The target is a DUF447 domain-containing protein from Planctomycetota.

Target sequence: MILEGLLTTRTADDDVHIAAMGPEVADPRSMTHLILKPFQGSRTGSLLTSQSEGVFHLTDDVLLFAKAVTGMPDKLPQTRPADTVSGWILEDACEAFEFRIEKADTTGERCRLHARIQKSHFNRPFRGFNRAAHAVIEAAILFSRLHLLDAEDVQRQLESLRPLVTKTAGEQEQQAFDLILDQTEKRSFKPTT

Starting minibinder sequence: QDDDVEESEAALNEDGFNYDAEFFVKLEIRRAKRMLKAAGGKDPDLKAFLAFLRAELARIRAQ

Structure prediction before any mutation:
């Protein structure tokens, strides 16, 4: 199965790089391994292949997801050093998983990185399903595919998600959805005629 | 052309979430360049859009 989460890697300048990542997992109730599939030539892919370690996070903070996807962080989230790997733990995440890459296939357009979890961290429970948070995740996926999709079709799909946000969002989910909507509008080609 | 869009949607759903802000702006720039070339290289709306995407790339890199 695939879990949607946030991946952190340490940059060469000892800073934090944050990416949204959906690793393959065998059993989400027993997190032992991850299969990470970053794009070849992405910054995340380059950092993971050069350092062979990082931190994967489960979180219900969909505003942070929206900021990572749009490249619009107002402020870097609070982090602390990982215990067993060279990396950064997001302090507000629900869970964090320190990992090392055991096997890498860097052929083709997508890497396939087999990671083993070294240490797991629990901070707070994931607060269950929220339809607005789900809508933000779907909106973020659509945004990440603007280079492939027709802008009118993307806008139509985003509008179909809006009722989920209107009916069930808190302030953070509403802000996250509005951020993705605004950035999608700005990054869509619109002829003046 | 429609097959390309459908294949992209299937690949997106099968591959899971994979997003790096700088990487995807670069792909958007690549697509905008192809659109400009297909329009004869002189479309002012596509030129303005391409300039906007390049400014976005610079903004993301400055973070």
């Amino acid at each position: 199965m695939i879990l949607e989460g946030l991946l952190t890697t340490r940059t060469a300048d000892d800073d934090v790089h944050i990416a949204a990542m959906g690793p393959e997992v065998a059993d989400p109730r027993s997190m032992t391994h991850l299969i990470l599939k970053p794009f070849q030539g992405s910054r995340t892919g380059s950092l993971l292949t050069s350092q062979s370690e990082g931190v994967f996070h489960l979180t219900d903070d969909v505003l942070l997801f929206a900021k990572a996807v749009t490249g619009m962080p107002d402020k870097l989230p609070q982090t602390r050093p990982a215990d067993t790997v060279s990396g950064w733990i997001l302090e507000d995440a629900c869970e964090a998983f320190e990992f090392r890459i055991e096997k890498a296939d860097t052929t083709g357009e997508r890497c396939r990185l087999h990671a083993r979890i070294q240490k797991s961290h629990f901070n707070r429970p994931f607060r269950g399903f929220n339809r607005a948070a789900h809508a933000v995740i779907e909106a973020a996926i659509l945004f990440s595919r603007l280079h492939l999709l027709d802008a009118e079709d993307v806008q139509r799909q985003l509008e179909s998600l809006r009722p989920l946000v209107t009916k069930t969002a808190g302030e953070q989910e509403q802000q996250a959805f509005d951020l993705i909507l605004d950035q999608t509008e700005k990054r869509s080609f619109k002829p003046t005629t | 052309q429609d097959d390309d869009v459908e294949e992209s949607e299937a690949a997106l759903n099968e591959d899971g979430f994979n997003y790096d802000a700088e990487f995807f702006v670069k792909l958007e720039i690549r697509r905008a360049k192809r659109m400009l070339k297909a329009a004869g290289g002189k479309d002012p709306d596509l030129k303005a859009f391409l300039a906007f995407l390049r400014a976005e790339l610079a903004r993301i890199r400055a973070q």

All structures and outcomes described here are computed predictions, and none has been measured in an experiment.

## Step 1: Positions 14 and 31

The binder variant E14M/R31T ranks about the same as the starting design, which remains the parent sequence. On helix 2, R31 hydrogen bonds to the backbone of target L146 and L149. The shorter threonine bonds to the backbone of target H147 instead, which may compensate. Loop position 14 only grazes the target with either side chain.

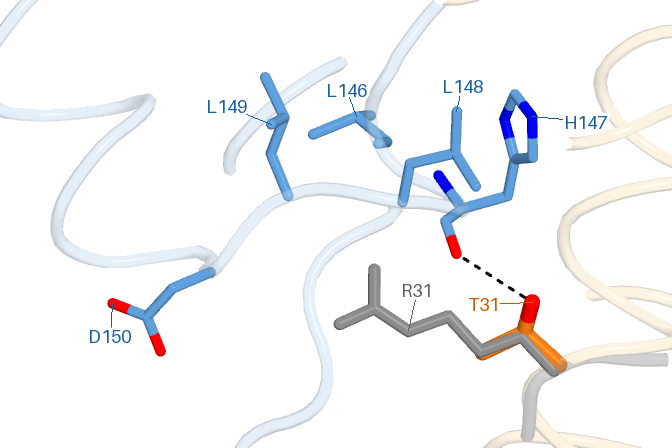
R31T beside target L146, H147 and L149, with the old side chain in gray, the new one in orange and target residues in blue. Dashes in these pictures mark polar contacts in a single prediction; only those that persist from model to model count as bonds in the text.

## Step 2: Positions 21, 28 and 46

A21G/E28A/L46V is predicted to diminish binding and is not kept. Alanine at position 28 of helix 2 removes a salt bridge to target R187 and most of the packing against target H147. G21 gains a backbone hydrogen bond to target A68, while V46 still touches target F189. The lost charge pair is a plausible cause, although glycine may also destabilize the helix.

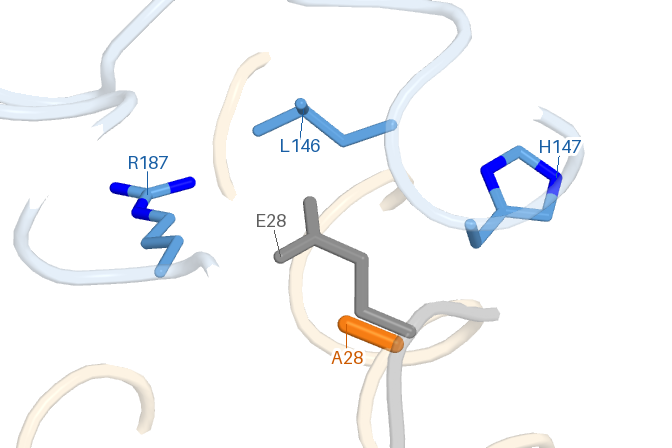
E28A with target L146, H147 and R187.

## Step 3: Positions 17, 28 and 31

With F17G/E28F/R31K, expected affinity is essentially unchanged, and the parent sequence stands. Loop residue F17 lies against target E4, A20, M21, A140 and I141; glycine gives up this packing but keeps the backbone hydrogen bond to target G22. F28 trades the salt bridge for packing against target L146 and R187, possibly offsetting the loss, and K31 bonds to the backbone of target H147.

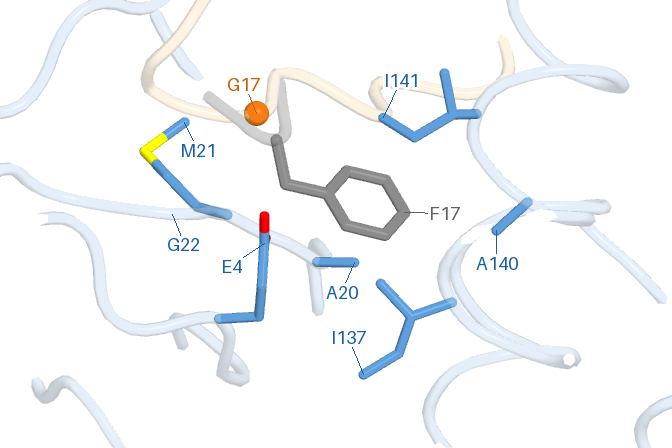
F17G with target E4, A20, M21, G22, A140 and I141.

## Step 4: Positions 23 and 26

F23M/K26R, on helix 2, is predicted to boost binding, and the variant becomes the parent sequence. K26 has no stable partner, whereas the arginine donates a hydrogen bond to the backbone of target G41. M23 keeps contact with target F39 and S42 but leaves G41. The reach of the guanidinium group is an attractive explanation, though neither substitution is tested alone.

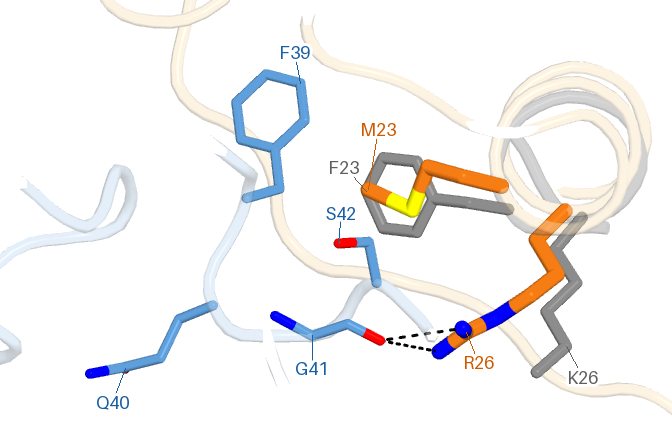
F23M/K26R beside target F39, G41 and S42.

## Step 5: Positions 17 and 49

F17R/F49H leaves the ranking about level and is not carried forward. R17 retains only the backbone bond to target G22, but binder Y19 picks up contacts with target E4 and A20, suggesting that it can partly replace the missing ring. On helix 3, H49 stays against target S188 and F189 while losing R187.

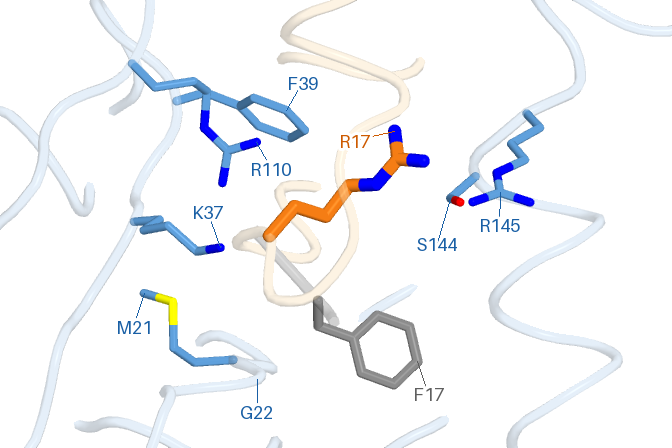
F17R with target M21, G22, R110 and R145.

## Step 6: Positions 11, 20 and 24

A11T/D20A/F24W ranks far worse and is dropped. In the parent sequence, loop residue D20 hydrogen bonds to target H17 and T44 and to the backbone of R43 and T44. Alanine's side chain cannot make these bonds, and tryptophan may crowd the site of binder F24 beside target V69 and S144. The variant cannot be placed reliably on the target, so both ideas are inferences.

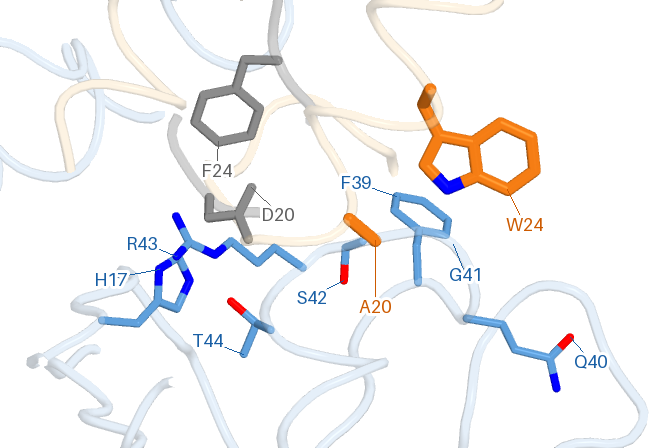
D20A/F24W, overlaid on the parent pose, near target H17, F39, R43 and T44.

## Step 7: Positions 17, 45 and 49

Predicted binding hardly moves with F17Y/D45E/F49H, so the parent sequence stays. Y17 keeps the bond to target G22 but loses the phenylalanine's packing, and binder Y19 again gains contacts, here with target A20 and F65. On helix 3, E45 preserves the hydrogen bonds to target T192, and H49 covers the same target residues as F49.

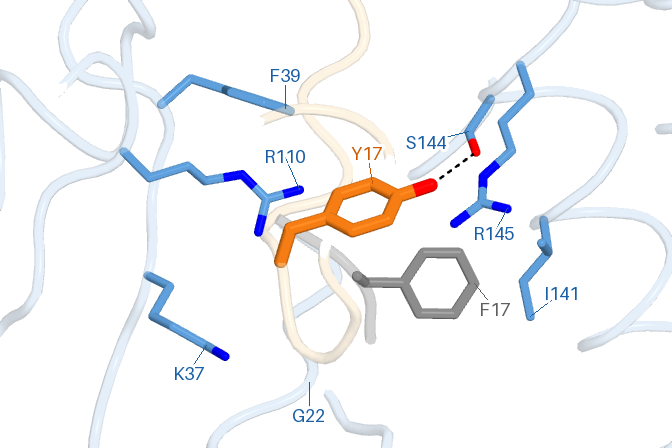
F17Y with target G22, K37, I141 and R145.

## Step 8: Positions 17 and 53

F17V/L53F is expected to reduce affinity sharply and is discarded. Valine still touches target E4, A20 and M21 but no longer reaches F65, V69, A140 or I141. On helix 3, the larger F53 presses against target R187, and binder E28 loses its salt bridge to that residue. Since even glycine is tolerated at position 17, lost bulk alone is an unlikely explanation. Valine may obstruct the site without filling it, or F53 may disturb target R187.

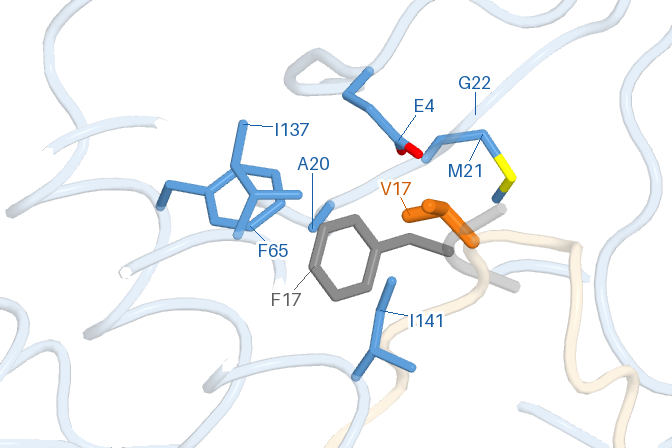
F17V with target E4, A20, M21, F65 and I141.

## Step 9: Positions 21 and 49

A21D/F49V ranks far worse than the parent sequence, which is retained. No dependable complex emerges, leaving only the old contacts as a guide. A21 sits at the edge of target residues A68 to G71, where a carboxylate may be poorly accommodated. F49 spreads across target R187, S188 and F189, a surface that valine is probably too small to cover.

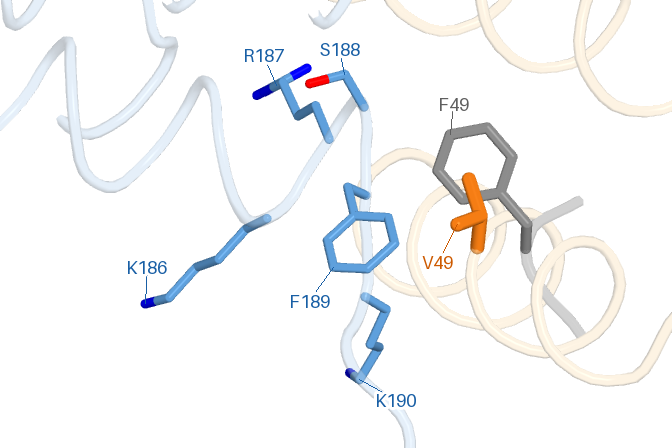
F49V with target R187, S188 and F189.

## Step 10: Positions 11, 20 and 26

A11K/D20Y/R26Q is predicted to diminish binding greatly and is set aside. Its position on the target is uncertain. A bulky tyrosine is unlikely to reproduce the bonds between D20 and target H17, R43 and T44. However, the contacts of A11 with target F39 and R110, and of R26 with target G41, may suffer too.

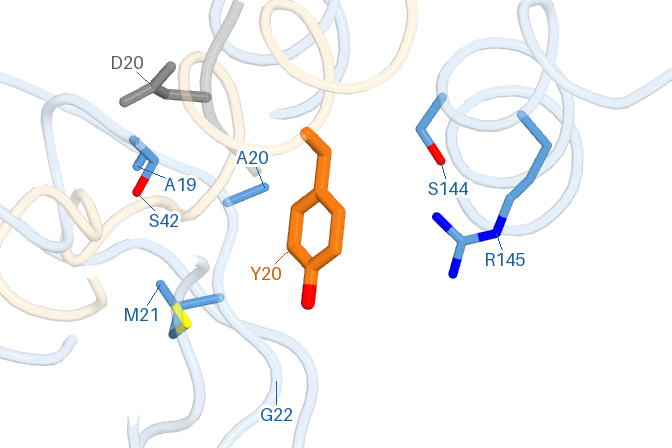
D20Y, overlaid on the parent pose, near target A19, A20, M21 and S42.

## Step 11: Positions 8, 12 and 15

S8K/L12Y/D15F makes little difference to expected affinity and is not adopted. K8 loses the serine's hydrogen bonds to target E109, and Y12 loses the leucine's packing against target H147 and L148. Position 15 merely brushes target I2 before and after. These contacts in and around helix 1 appear to contribute little in this parent sequence.

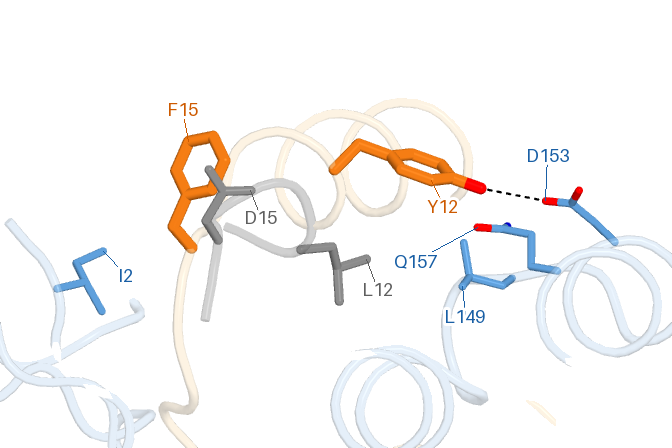
L12Y/D15F near target I2, L149, D153 and Q157, with the old binder overlaid on the new pose.

## Step 12: Positions 20 and 21

For D20G/A21L the ranking is far worse, and neither substitution is kept. G20 lacks all the aspartate's hydrogen bonds and only skims target S42. L21 gains contact with target T70, apparently without making up the difference. The missing polar network is the likeliest cause, although a more flexible loop or the larger residue at 21 could contribute.

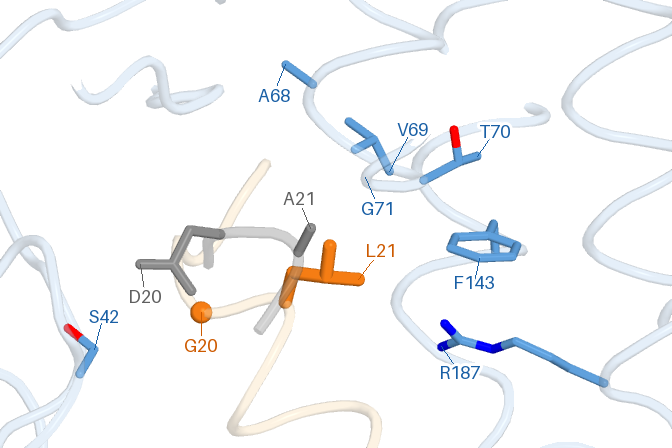
D20G/A21L with target S42, A68, V69, T70 and G71.

## Step 13: Positions 19, 20 and 26

Y19T/D20L/R26V is expected to reduce affinity severely, so the parent sequence holds. The modelled arrangement is too uncertain to read contacts from. Leucine resembles aspartate in shape, but its side chain cannot accept hydrogen bonds from target R43 and T44. The variant also removes the Y19 ring from beside target F39 and the arginine that reaches target G41.

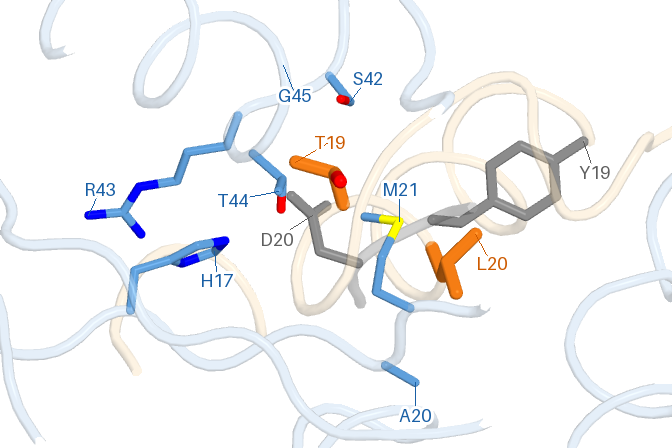
Y19T/D20L, overlaid on the parent pose, near target H17, A20, R43 and T44.

## Step 14: Positions 22, 26 and 63

E22W/R26K/Q63H ranks far worse and is not carried forward. In the parent sequence, E22 lightly touches target R43, R26 bonds to target G41, and the terminal Q63 contacts target G71 and P73. The variant has no trustworthy placement, and these contacts do not explain so large a drop, particularly as the starting design also has K26.

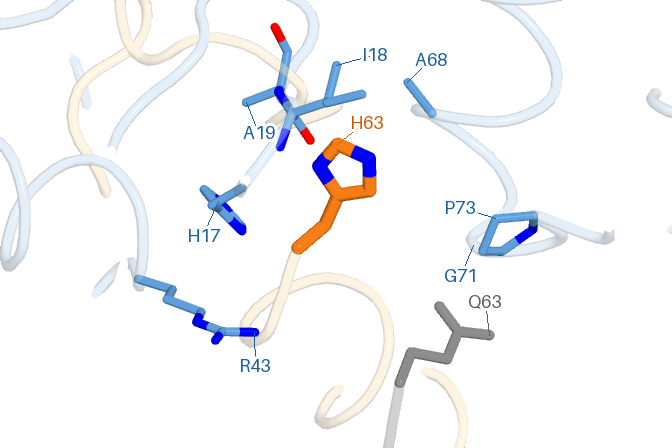
Q63H, overlaid on the parent pose, near target R43, G71 and P73.

## Step 15: Positions 7, 17 and 23

E7V/F17R/M23F is expected to enhance affinity and gives the new parent sequence. V7 offers target F39 a nonpolar neighbor in place of a charged one, and the restored F23 regains contact with target G41. R17 keeps the bond to target G22 and touches I141, but lies near the like charge of target R145. Binder N13, E14 and D15 gain hydrogen bonds to target R145, R110 and K37, respectively. F17R is also part of a neutral variant in step 5, so the gain may depend on the accompanying substitutions.

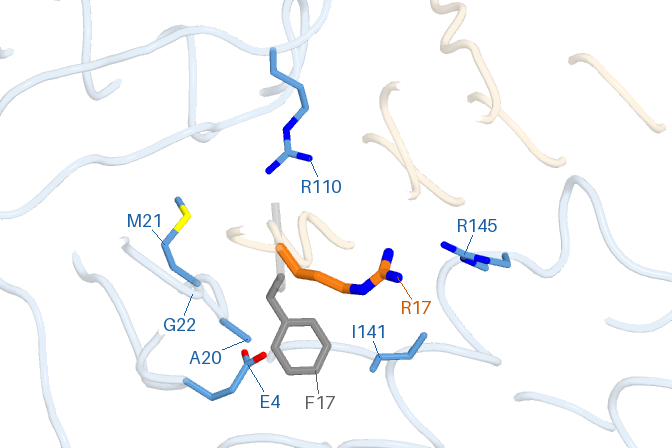
F17R with target G22, R110, I141 and R145.

## Step 16: Positions 15, 17 and 24

D15P/R17N/F24I ranks better, and all three substitutions enter the parent sequence. N17 maintains the backbone bond to target G22 without putting a positive charge beside target R145. P15 preserves contacts with target I2 and K37 and may stiffen the loop. On helix 2, I24 stays against target S144 and exchanges F39 and H147 for F143. Relief of repulsion, loop rigidity and altered packing could each contribute.

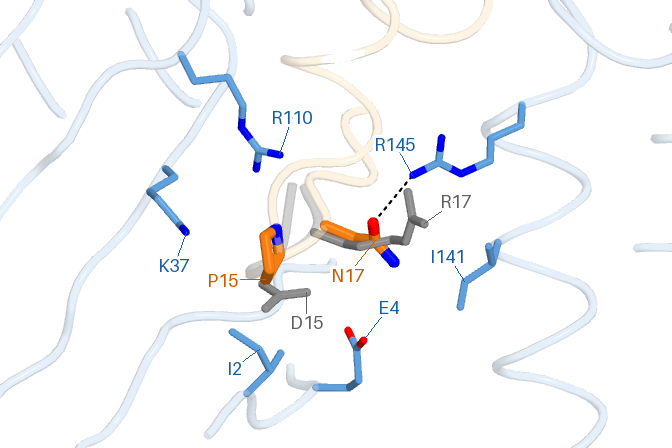
D15P/R17N with target I2, K37, I141 and R145.

## Step 17: Positions 11, 27 and 60

A11L/L27A/I60V is predicted to diminish binding, leaving the parent sequence in place. L11 adds contact with target F39, but binder L12 loses its packing against target F39 and H147, and N13 loses its bond to target R145. A27 offers target H147 less surface, and V60 almost withdraws from target G71. These losses may outweigh a new salt bridge between binder E14 and target R110.

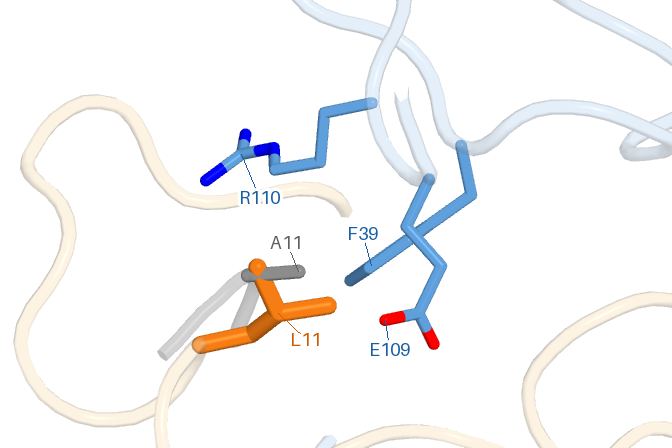
A11L with target F39, E109 and R110.

## Step 18: Positions 11, 20 and 49

A11H/D20T/F49V is expected to reduce affinity by a wide margin and is dropped. Although polar, T20 makes none of the aspartate's hydrogen bonds to target R43 and T44. V49 touches target F189 but loses R187 and S188, while H11 still rests against target E109 and R110. The changes at 20 and 49 are both plausible causes.

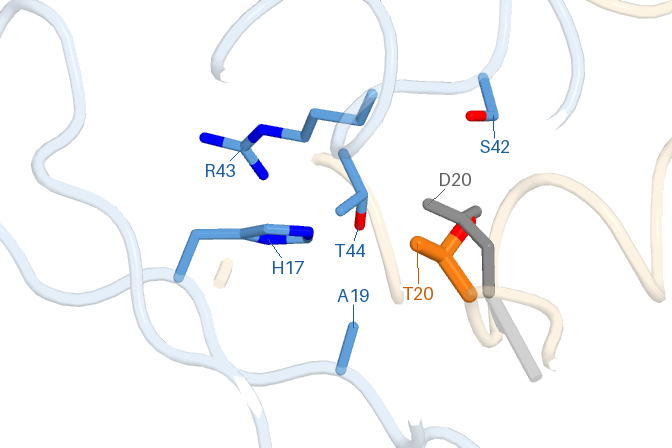
D20T with target H17, S42, R43 and T44.

## The resulting design

The best design is the parent sequence from step 16. It carries E7V/D15P/F17N/F24I/K26R relative to the starting design and ranks far better, with a confidently predicted interface.

Final sequence: QDDDVEVSEAALNEPGNNYDAEFIVRLEIRRAKRMLKAAGGKDPDLKAFLAFLRAELARIRAQ

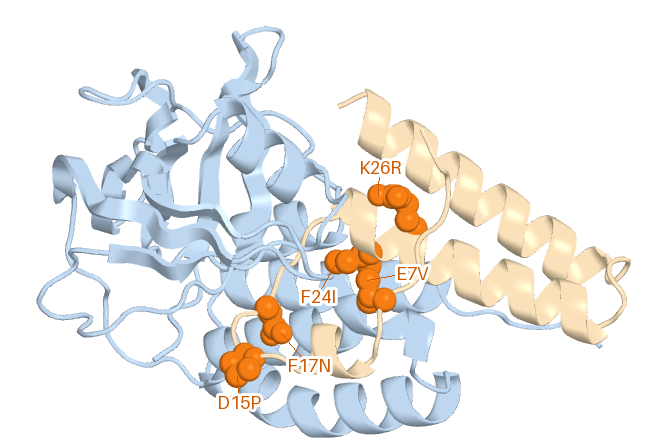
The whole final complex, with the target in pale blue, the binder in pale orange and side chains that differ from the start as orange spheres.

## What this target wants from a binder

The predictions most consistently favor aspartate at binder position 20, where a short carboxylate accepts hydrogen bonds from target R43 and T44. Every variant replacing it ranks far worse, although each also carries other substitutions. Nearby, position 17 supplies a backbone bond to target G22 and need not be aromatic. The favored arrangement pairs a neutral N17 with Y19, whose ring lies against target A20, F65, V69, A140 and I141.

On helix 2, the predictions favor nonpolar side chains at 23, 24 and 27, facing target F39, F143 and H147, respectively. Alongside them, R26 reaches the backbone of target G41 and E28 pairs with target R187, though phenylalanine at 28 is tolerated in one combination. On helix 3, a ring at 49, either phenylalanine or histidine, suits the target surface around S188 and F189.

The predictions argue above all against replacing D20. More tentatively, because the substitutions come in groups, they disfavor valine at 17 or 49, replacing the small A21, and shortening the nonpolar side chains at 27 and 60.